Nanobody design against a Clostridium DUF1292 domain-containing protein

Target sequence: MNHSEFITVYNDAGKKVELELIDVVKLGSDEYVIAGPKDSNEAYAYKAVKRSASEVEYMSIGAGAEFNRVLEKFNSQDH

Starting nanobody: QVQLVETGGGLVQPGGSLKLSCAASGSTFSIKSIGWYRQAPGKQRELVATMNRNGYIFSEDSVKGRFTISRDNAKNTVYLQMNSLKPEDTAVYYCNASVSTRIVLHYWGQGTQVTVSS

Predicted starting complex, target first:
């Protein structure tokens, strides 16, 4: 990789936040990303939702069953 | 097989602090992640904070900035420092360890009660 990848998400206050991409998780036809603040061990999971040919939106998935499936897949992947 | 023992729960006033401990024993080398879930009466069990073997931390948004997960590998113990406690944090807190083989297996502690009340 030549450079760190970043994604833009909205926090709970509606403010744009830039996060460093950590990994991609695929569950069936759904795609998720794991991302976190630069220089931090904190990580978050977002669903990547294709809105157009050139636009992907990263959406919160909560802390329920969907999140748990993503977390389990991420923890099983080789890092 | 992994055994988990939680300690540190109790009754505390709003704004107070508690530190939970989860001591893991057994086949601890197989643990892929370890952390804390909570369940309030009539609610589903929800993630509080978890840490994987690589040190990545996932936590529920409502506890960010107030709860801190940490690990002492020499003691096979994970901690949850809970600050600025609110009545909404009242729940049984469970330690959970996940082991990933062909399937994901979860081991749970017996739980420790945290009650935030004036």
């Amino acid at each position: 990789m030549n450079h760190s990848e970043f994604i833009t998400v909205y926090n709970d206050a509606g403010k744009k936040v830039e996060l460093e991409l950590i990994d991609v998780v695929k569950l069936g036809s759904d795609e998720y990303v794991i991302a976190g603040p630069k220089d931090s061990n904190e990580a978050y999971a977002y669903k990547a939702v294709k809105r157009s040919a050139s636009e992907v939106e990263y959406m919160s998935i909560g802390a329920g069953a969907e999140f748990n499936r993503v977390l389990e897949k991420f923890n099983s992947q080789d890092h | 097989q992994v055994q988990l023992v939680e300690t540190g729960g109790g009754l505390v006033q709003p704004g107070g602090s508690l530190k939970l401990s989860c001591a893991a024993s057994g086949s601890t080398f197989s643990i892929k992640s370890i952390g804390w879930y909570r369940q309030a009466p009539g609610k589903q069990r929800e993630l509080v904070a978890t840490m994987n073997r690589n040190g990545y931390i996932f936590s529920e948004d409502s506890v960010k900035g107030r709860f801190t997960i940490s690990r002492d590998n020499a003691k096979n113990t994970v901690y949850l420092q809970m600050n600025s406690l609110k009545p909404e944090d009242t729940a049984v807190y469970y330690c959970n360890a996940s082991v990933s083989t062909r399937i994901v297996l979860h081991y749970w502690g017996q739980g420790t009660q945290v009650t935030v009340s004036s």

The site on this DUF1292 protein combines a helical stretch, including Phe67, Leu71, Glu72, Phe74 and Asn75, with neighbouring strand and loop residues such as Ile22, Ile34, Asn41, Ala43 and Tyr44. In the starting design, the nanobody's CDR2 lies against the hydrophobic part of this surface, CDR3 meets target Glu72, and framework Leu47 and Lys64 rest on target Phe67 and Tyr44. Residues are numbered sequentially along each chain, not by an antibody scheme.

Nothing here has been assayed: all structures and effects on binding are model predictions. Each round makes an edit to the parent sequence, meaning the best design up to that point, and is judged against it.

Round 1. Y56T replaces a CDR2 tyrosine that packs against target Ile22, Ala43 and Phe74. The edit is predicted to strongly disfavor binding, and the parent sequence stays. The variant has no reliable placement on the target, so there are no new contacts to read. Threonine keeps a hydroxyl but is much shorter than tyrosine, and it probably cannot cover the hydrophobic surface that the ring spans.

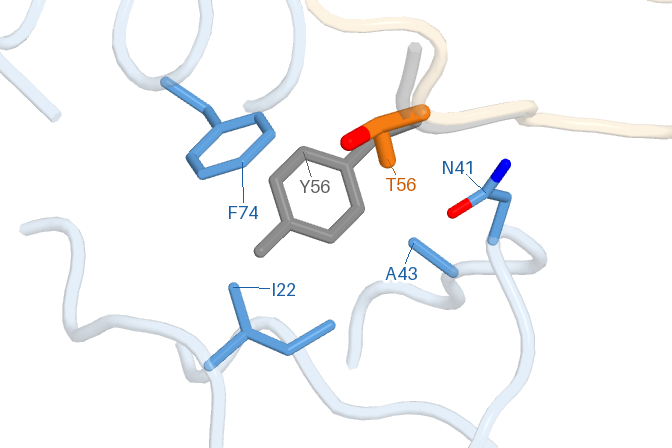
Y56T is laid onto the parent's pose near target Ile22, Asn41, Ala43 and Phe74, with the old side chain gray, the new one orange and target residues blue. Only one of the repeated predictions is pictured each time, with dashes for its possible hydrogen bonds; the text goes by what most predictions agree on, which may be fewer bonds.

Round 2. F58V shortens a CDR2 phenylalanine that sits among target Ile34, Ala43, Tyr44, Phe67, Leu71 and Phe74. If tested, it is expected to come out far behind the parent sequence, and it is dropped. The model cannot settle on a complex. Valine is hydrophobic too, but this pocket is lined from the target's strands and helix alike, and such a small side chain would likely leave much of it empty.

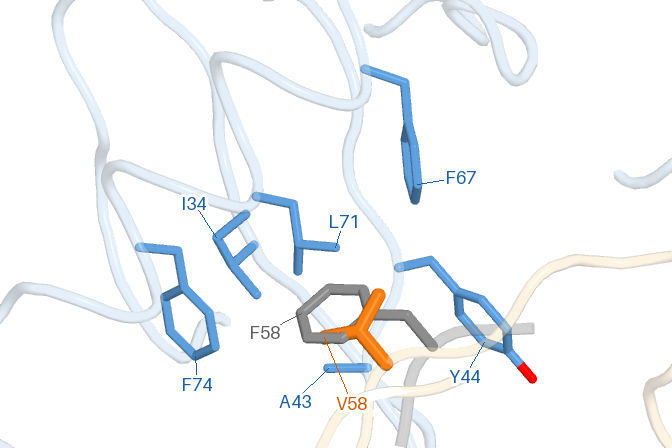
F58V is shown with target Ile34, Ala43, Tyr44, Phe67, Leu71 and Phe74.

Round 3. I34L changes the binder's own Ile34, a CDR1 residue with no consistent contact to the target. The edit leaves predicted binding essentially where it was, so the parent sequence is retained. Leucine does not engage the target either. Exchanging similar hydrophobic side chains away from the interface presumably changes little that the target can sense.

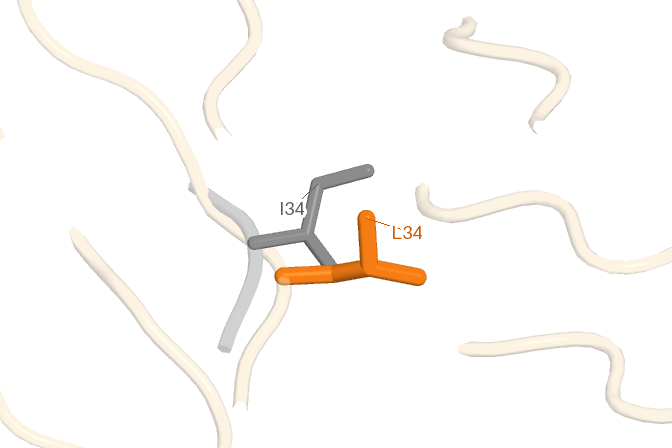
I34L is shown on the binder, with no target residue near enough to draw.

Round 4. R53D reverses the charge of a CDR2 arginine that has no lasting partner on the target. The modelled binder is likely on par with the parent sequence, and the edit is not kept. Aspartate also finds no partner. Although the target is acidic overall, charge seems to matter little at a position that does not engage it.

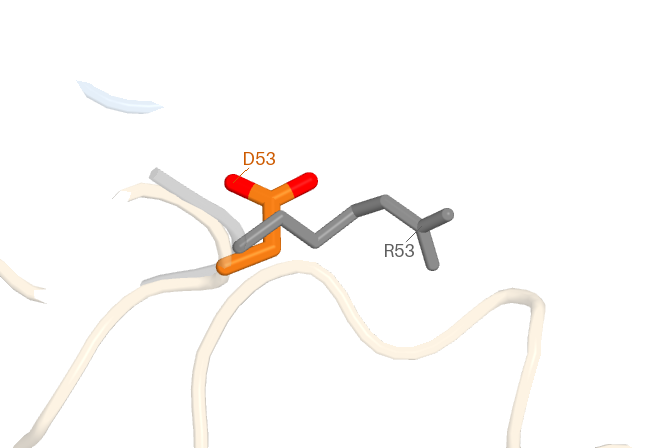
R53D is shown on the binder, with no target residue within drawing range.

Round 5. S98Q lengthens a CDR3 serine that makes no regular contact with the target. The edit is predicted to strongly favor binding, and the variant becomes the parent sequence. Gln98 packs against target Glu72, hydrogen-bonds to its backbone, and also bonds to Asn75 and Ser76. Nearby, binder Ser33 now leans on target Asn75 and binder Ser100 bonds to Ser76, while a bond from binder Asn54 to target His79 is lost. The likely explanation is reach: glutamine spans a gap that serine cannot, and its amide can both donate and accept hydrogen bonds along this polar face of the helix.

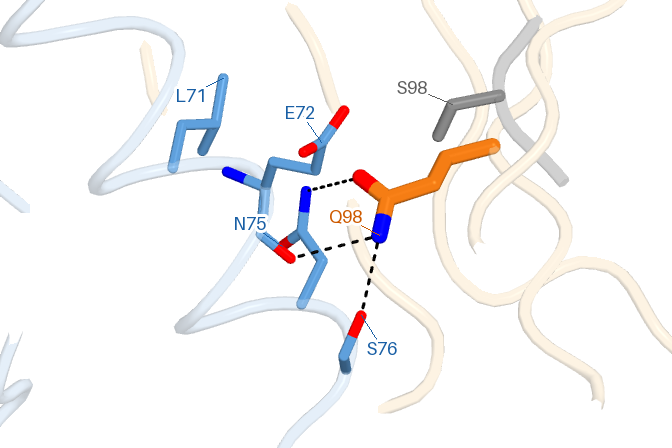
S98Q is shown with target Leu71, Glu72, Asn75 and Ser76.

Round 6. I57S alters a CDR2 isoleucine whose backbone hydrogen-bonds to the backbones of target Asn41 and Ala43, and whose side chain rests on Asn41. In a test it would be expected to trail the parent sequence, which stays in place. Ser57 keeps the backbone pairing and trades the packing for a hydrogen bond to the Asn41 backbone. Binder Gly55 also bonds to Asn41, and binder Asp61 is no longer close to the like charge of target Asp12. These apparent gains are not enough. Isoleucine branches at its first side-chain carbon and favors an extended backbone, so it may hold this segment in a better shape for pairing.

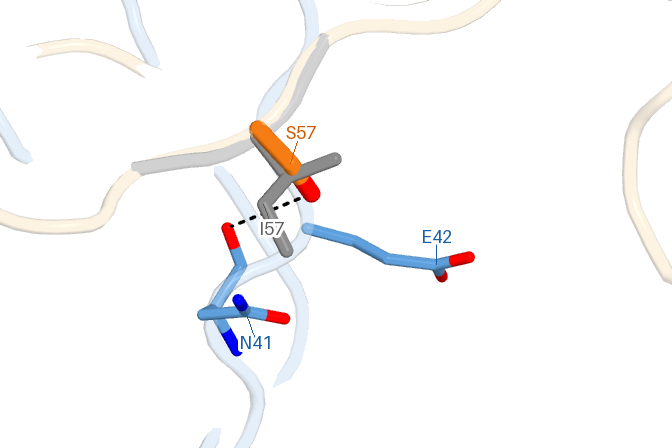
I57S is shown with target Asn41 and Glu42.

Round 7. H106R replaces a CDR3 histidine that hydrogen-bonds to target Glu72. The edit pushes predicted binding sharply downward and is discarded. Arg106 nevertheless packs against Glu72 and forms a salt bridge with it, so the contacts do not explain the result. One possibility is that the long, flexible side chain fits this spot less well than a compact ring.

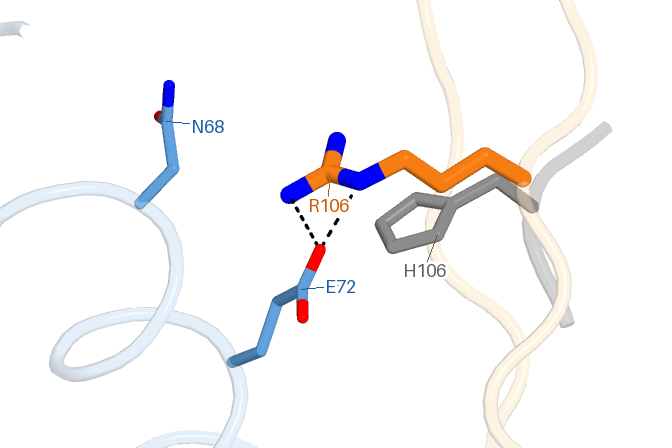
H106R is shown with target Asn68 and Glu72.

Round 8. Y56M puts methionine in place of the CDR2 tyrosine lying on target Ile22, Ala43 and Phe74. The predicted binder is likely looser than the parent sequence, so tyrosine stays. Met56 touches the same target residues, but the bond from binder Gln98 to target Asn75 disappears. Methionine seems long and hydrophobic enough to preserve the pose, which threonine does not, while offering a less complete surface than a flat, rigid ring.

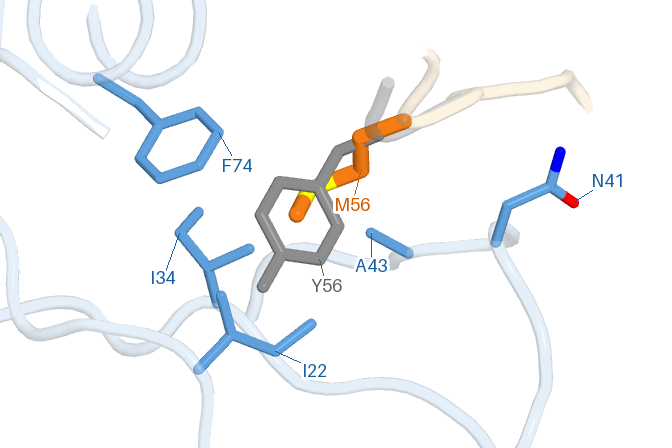
Y56M is shown with target Ile22, Ile34, Asn41, Ala43 and Phe74.

Round 9. S33Y enlarges a CDR1 serine that, in the current parent, sits against target Asn75 and hydrogen-bonds to it. The model predicts that this heavily disfavors binding, and the edit is set aside. No dependable bound arrangement emerges. Serine is already close to the helix, so a tyrosine ring probably crowds it and disturbs the hydrogen bonds around Asn75.

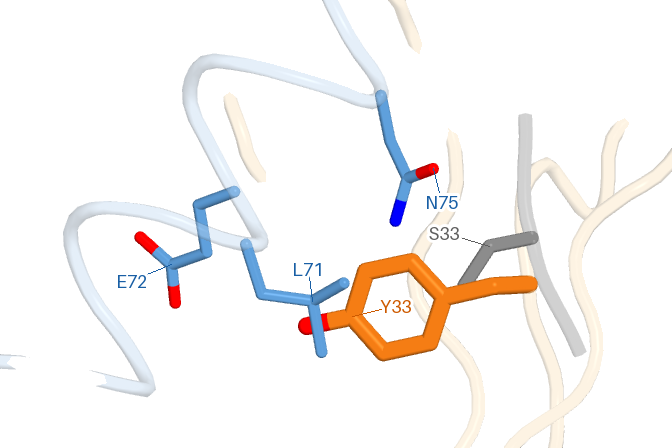
S33Y is shown with target Leu71, Glu72 and Asn75.

Round 10. F58I substitutes isoleucine for the CDR2 ring enclosed by target Ile34, Ala43, Tyr44, Phe67, Leu71 and Phe74. If tested, it should finish behind the parent sequence according to the model, and it is not carried forward. Ile58 still meets Ala43, Phe67, Leu71 and Phe74 but misses target Ile34 and Tyr44. Binder Leu47 picks up contact with Leu71, and binder Gln98 loses its bond to Asn75. Together with valine, this suggests that the pocket rewards volume: isoleucine fills enough to hold the pose, while phenylalanine also reaches the strand residues.

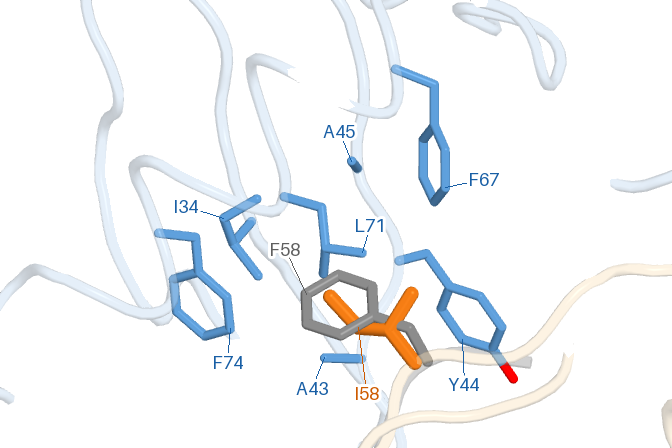
F58I is shown with target Ile34, Ala43, Tyr44, Ala45, Phe67, Leu71 and Phe74.

Round 11. S100T adds a methyl group to a CDR3 serine that hydrogen-bonds to target Ser76. The edit moves predicted binding upward and joins S98Q in the parent sequence. Thr100 keeps the hydrogen bond and now also packs against Ser76. The benefit plausibly comes from adding a little contact surface without giving up the hydroxyl.

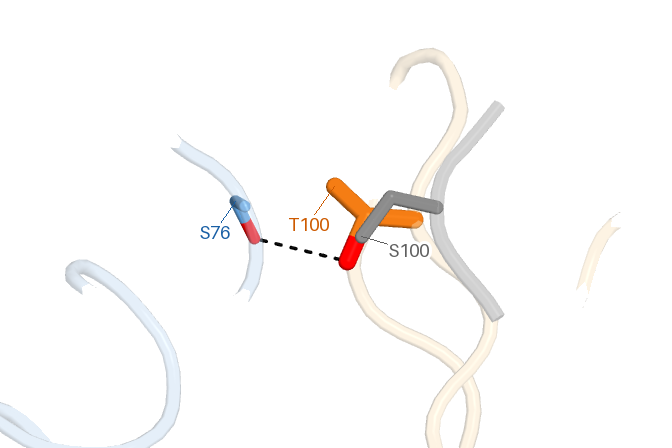
S100T is shown with target Ser76.

Round 12. Y56G removes the side chain of the CDR2 tyrosine, which in this parent rests on target Ile22 and Phe74. The binder is predicted to be much looser than the parent sequence, and the edit is dropped. Its position on the target becomes uncertain. Glycine leaves the hydrophobic patch uncovered and may also make the loop more flexible. With threonine and methionine, it points to a need for a large side chain here, with the aromatic ring the best of those tried.

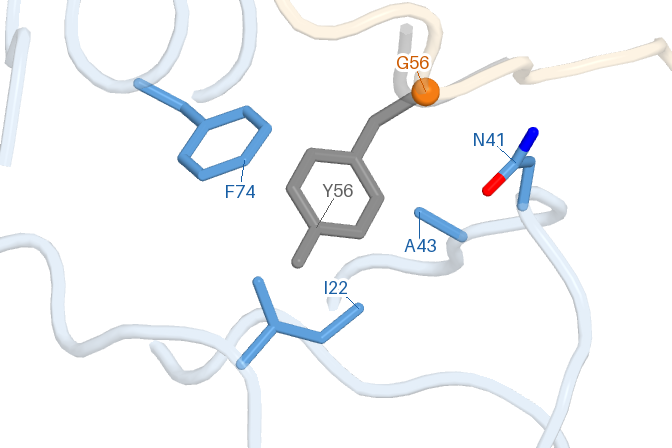
Y56G is laid onto the parent's pose near target Ile22, Asn41, Ala43 and Phe74.

Round 13. I57K places a positive charge at the CDR2 isoleucine that packs on target Asn41 and pairs with the Asn41 and Ala43 backbones. The edit is computed to strongly disfavor binding, leaving the parent sequence unchanged. The model finds no convincing way to seat the variant. Lysine, like serine, lacks isoleucine's branching, and its long charged side chain may be an added burden beside a close backbone pairing.

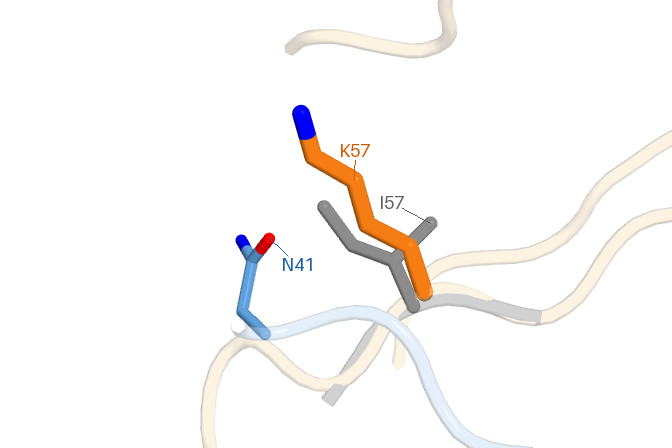
I57K is shown with target Asn41.

Round 14. I57L swaps the same isoleucine, with its Asn41 packing and its backbone bonds to target Asn41 and Ala43, for an isomer. Tested side by side, it is expected to fall behind the parent sequence, so isoleucine remains. Leu57 keeps all of these contacts, while binder Asn52 gains a bond to target Asn75 and binder Gly55 one to Asn41. The contacts alone do not account for the decline. Serine, lysine and leucine all lack a branch next to the backbone, which supports the inference that shape matters here beyond hydrophobicity.

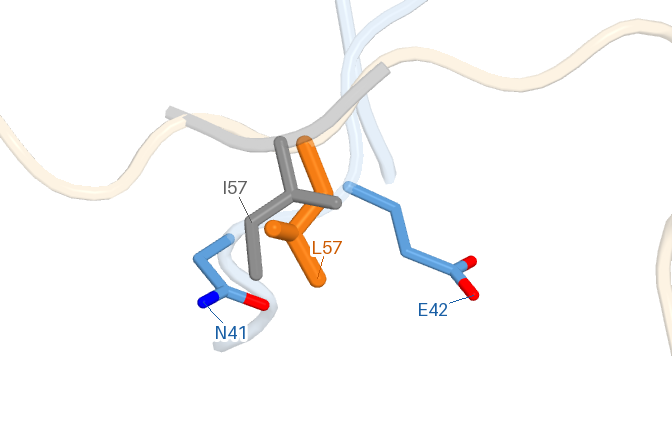
I57L is shown with target Asn41 and Glu42.

Round 15. N54R replaces a CDR2 asparagine that now only grazes target Asp78. The edit raises predicted binding and is carried into the parent sequence. Arg54 forms a salt bridge with target Asp23, hydrogen-bonds to the backbones of Phe74 and Gln77, and packs against Phe74. Binder Lys32 and Asn52 also settle against target Asn75, with Asn52 bonding to it. Arginine probably suits this spot because it can reach both an acidic side chain and the backbone carbonyls at the end of the helix.

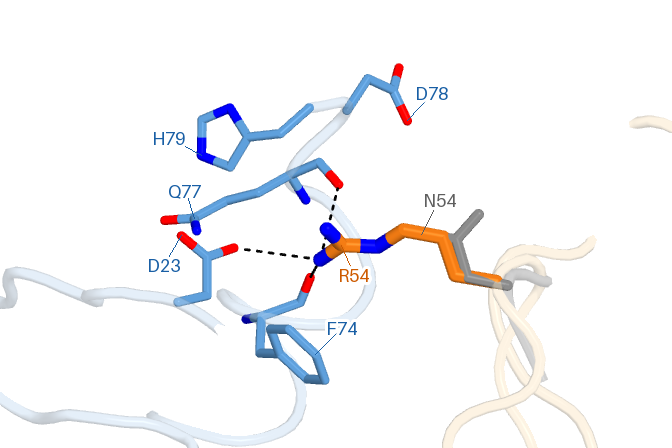
N54R is shown with target Asp23, Phe74, Gln77, Asp78 and His79.

Round 16. H106N changes the CDR3 histidine that, in this parent, both hydrogen-bonds to target Glu72 and packs against it. The modelled binder is likely far looser than the parent sequence, and the edit is not adopted. Asn106 keeps the hydrogen bond but loses the packing. Lost packing cannot be the whole account of this position, since arginine packs there and also fares much worse. Histidine's particular size and ring geometry may be what fits.

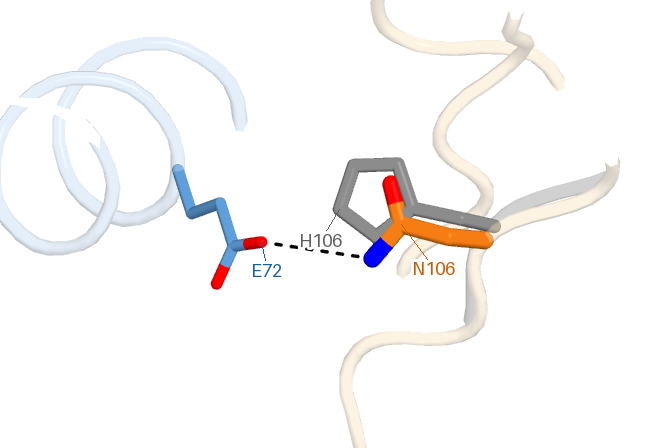
H106N is shown with target Glu72.

The best design overall is N54R/S98Q/S100T. It is predicted to bind far better than the starting nanobody, and its interface is modelled with confidence.

Final nanobody: QVQLVETGGGLVQPGGSLKLSCAASGSTFSIKSIGWYRQAPGKQRELVATMNRRGYIFSEDSVKGRFTISRDNAKNTVYLQMNSLKPEDTAVYYCNAQVTTRIVLHYWGQGTQVTVSS

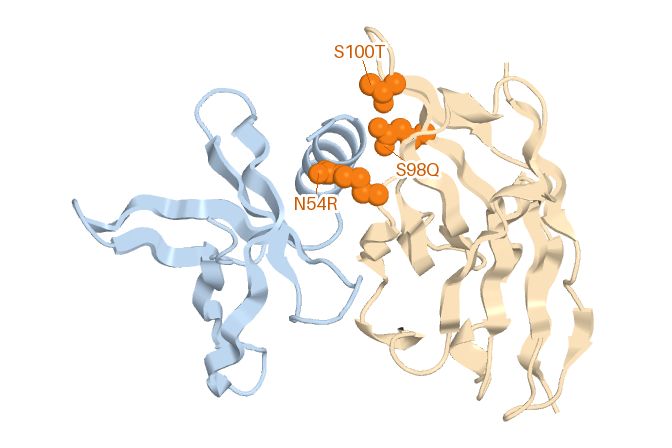
The whole final complex is shown with the target pale blue, the binder pale orange and the side chains that differ from the start as orange spheres.

The predictions favor a binder anchored by CDR2, with Phe58 filling the pocket between the target's strands and helix and Tyr56 covering target Ile22, Ala43 and Phe74. Both positions appear to need large, preferably aromatic side chains. Between them, Ile57 pairs with the backbones of target Asn41 and Ala43, and outperforms every replacement tried.

Around that core, the predictions favor polar side chains of the right length. Binder Gln98 reaches target Glu72, Asn75 and Ser76, Thr100 bonds to and packs on Ser76, and His106 fits against Glu72. A small Ser33 sits beside Asn52 at target Asn75. Arg54 links target Asp23 to the end of the helix, and the unedited Lys32 forms a salt bridge with target Asp78 in the final model. Binder Asp61 remains near the like-charged target Asp12, but no round tests that position.

On these predictions, avoid shrinking binder positions 56 and 58, putting a bulky ring at 33, or trading away Ile57 or His106, even for a residue that offers an extra hydrogen bond or salt bridge. The edits tried at binder positions 34 and 53 make little difference. The predicted gains come from positions at the polar rim where a somewhat larger side chain finds partners on the target while the hydrophobic core stays intact.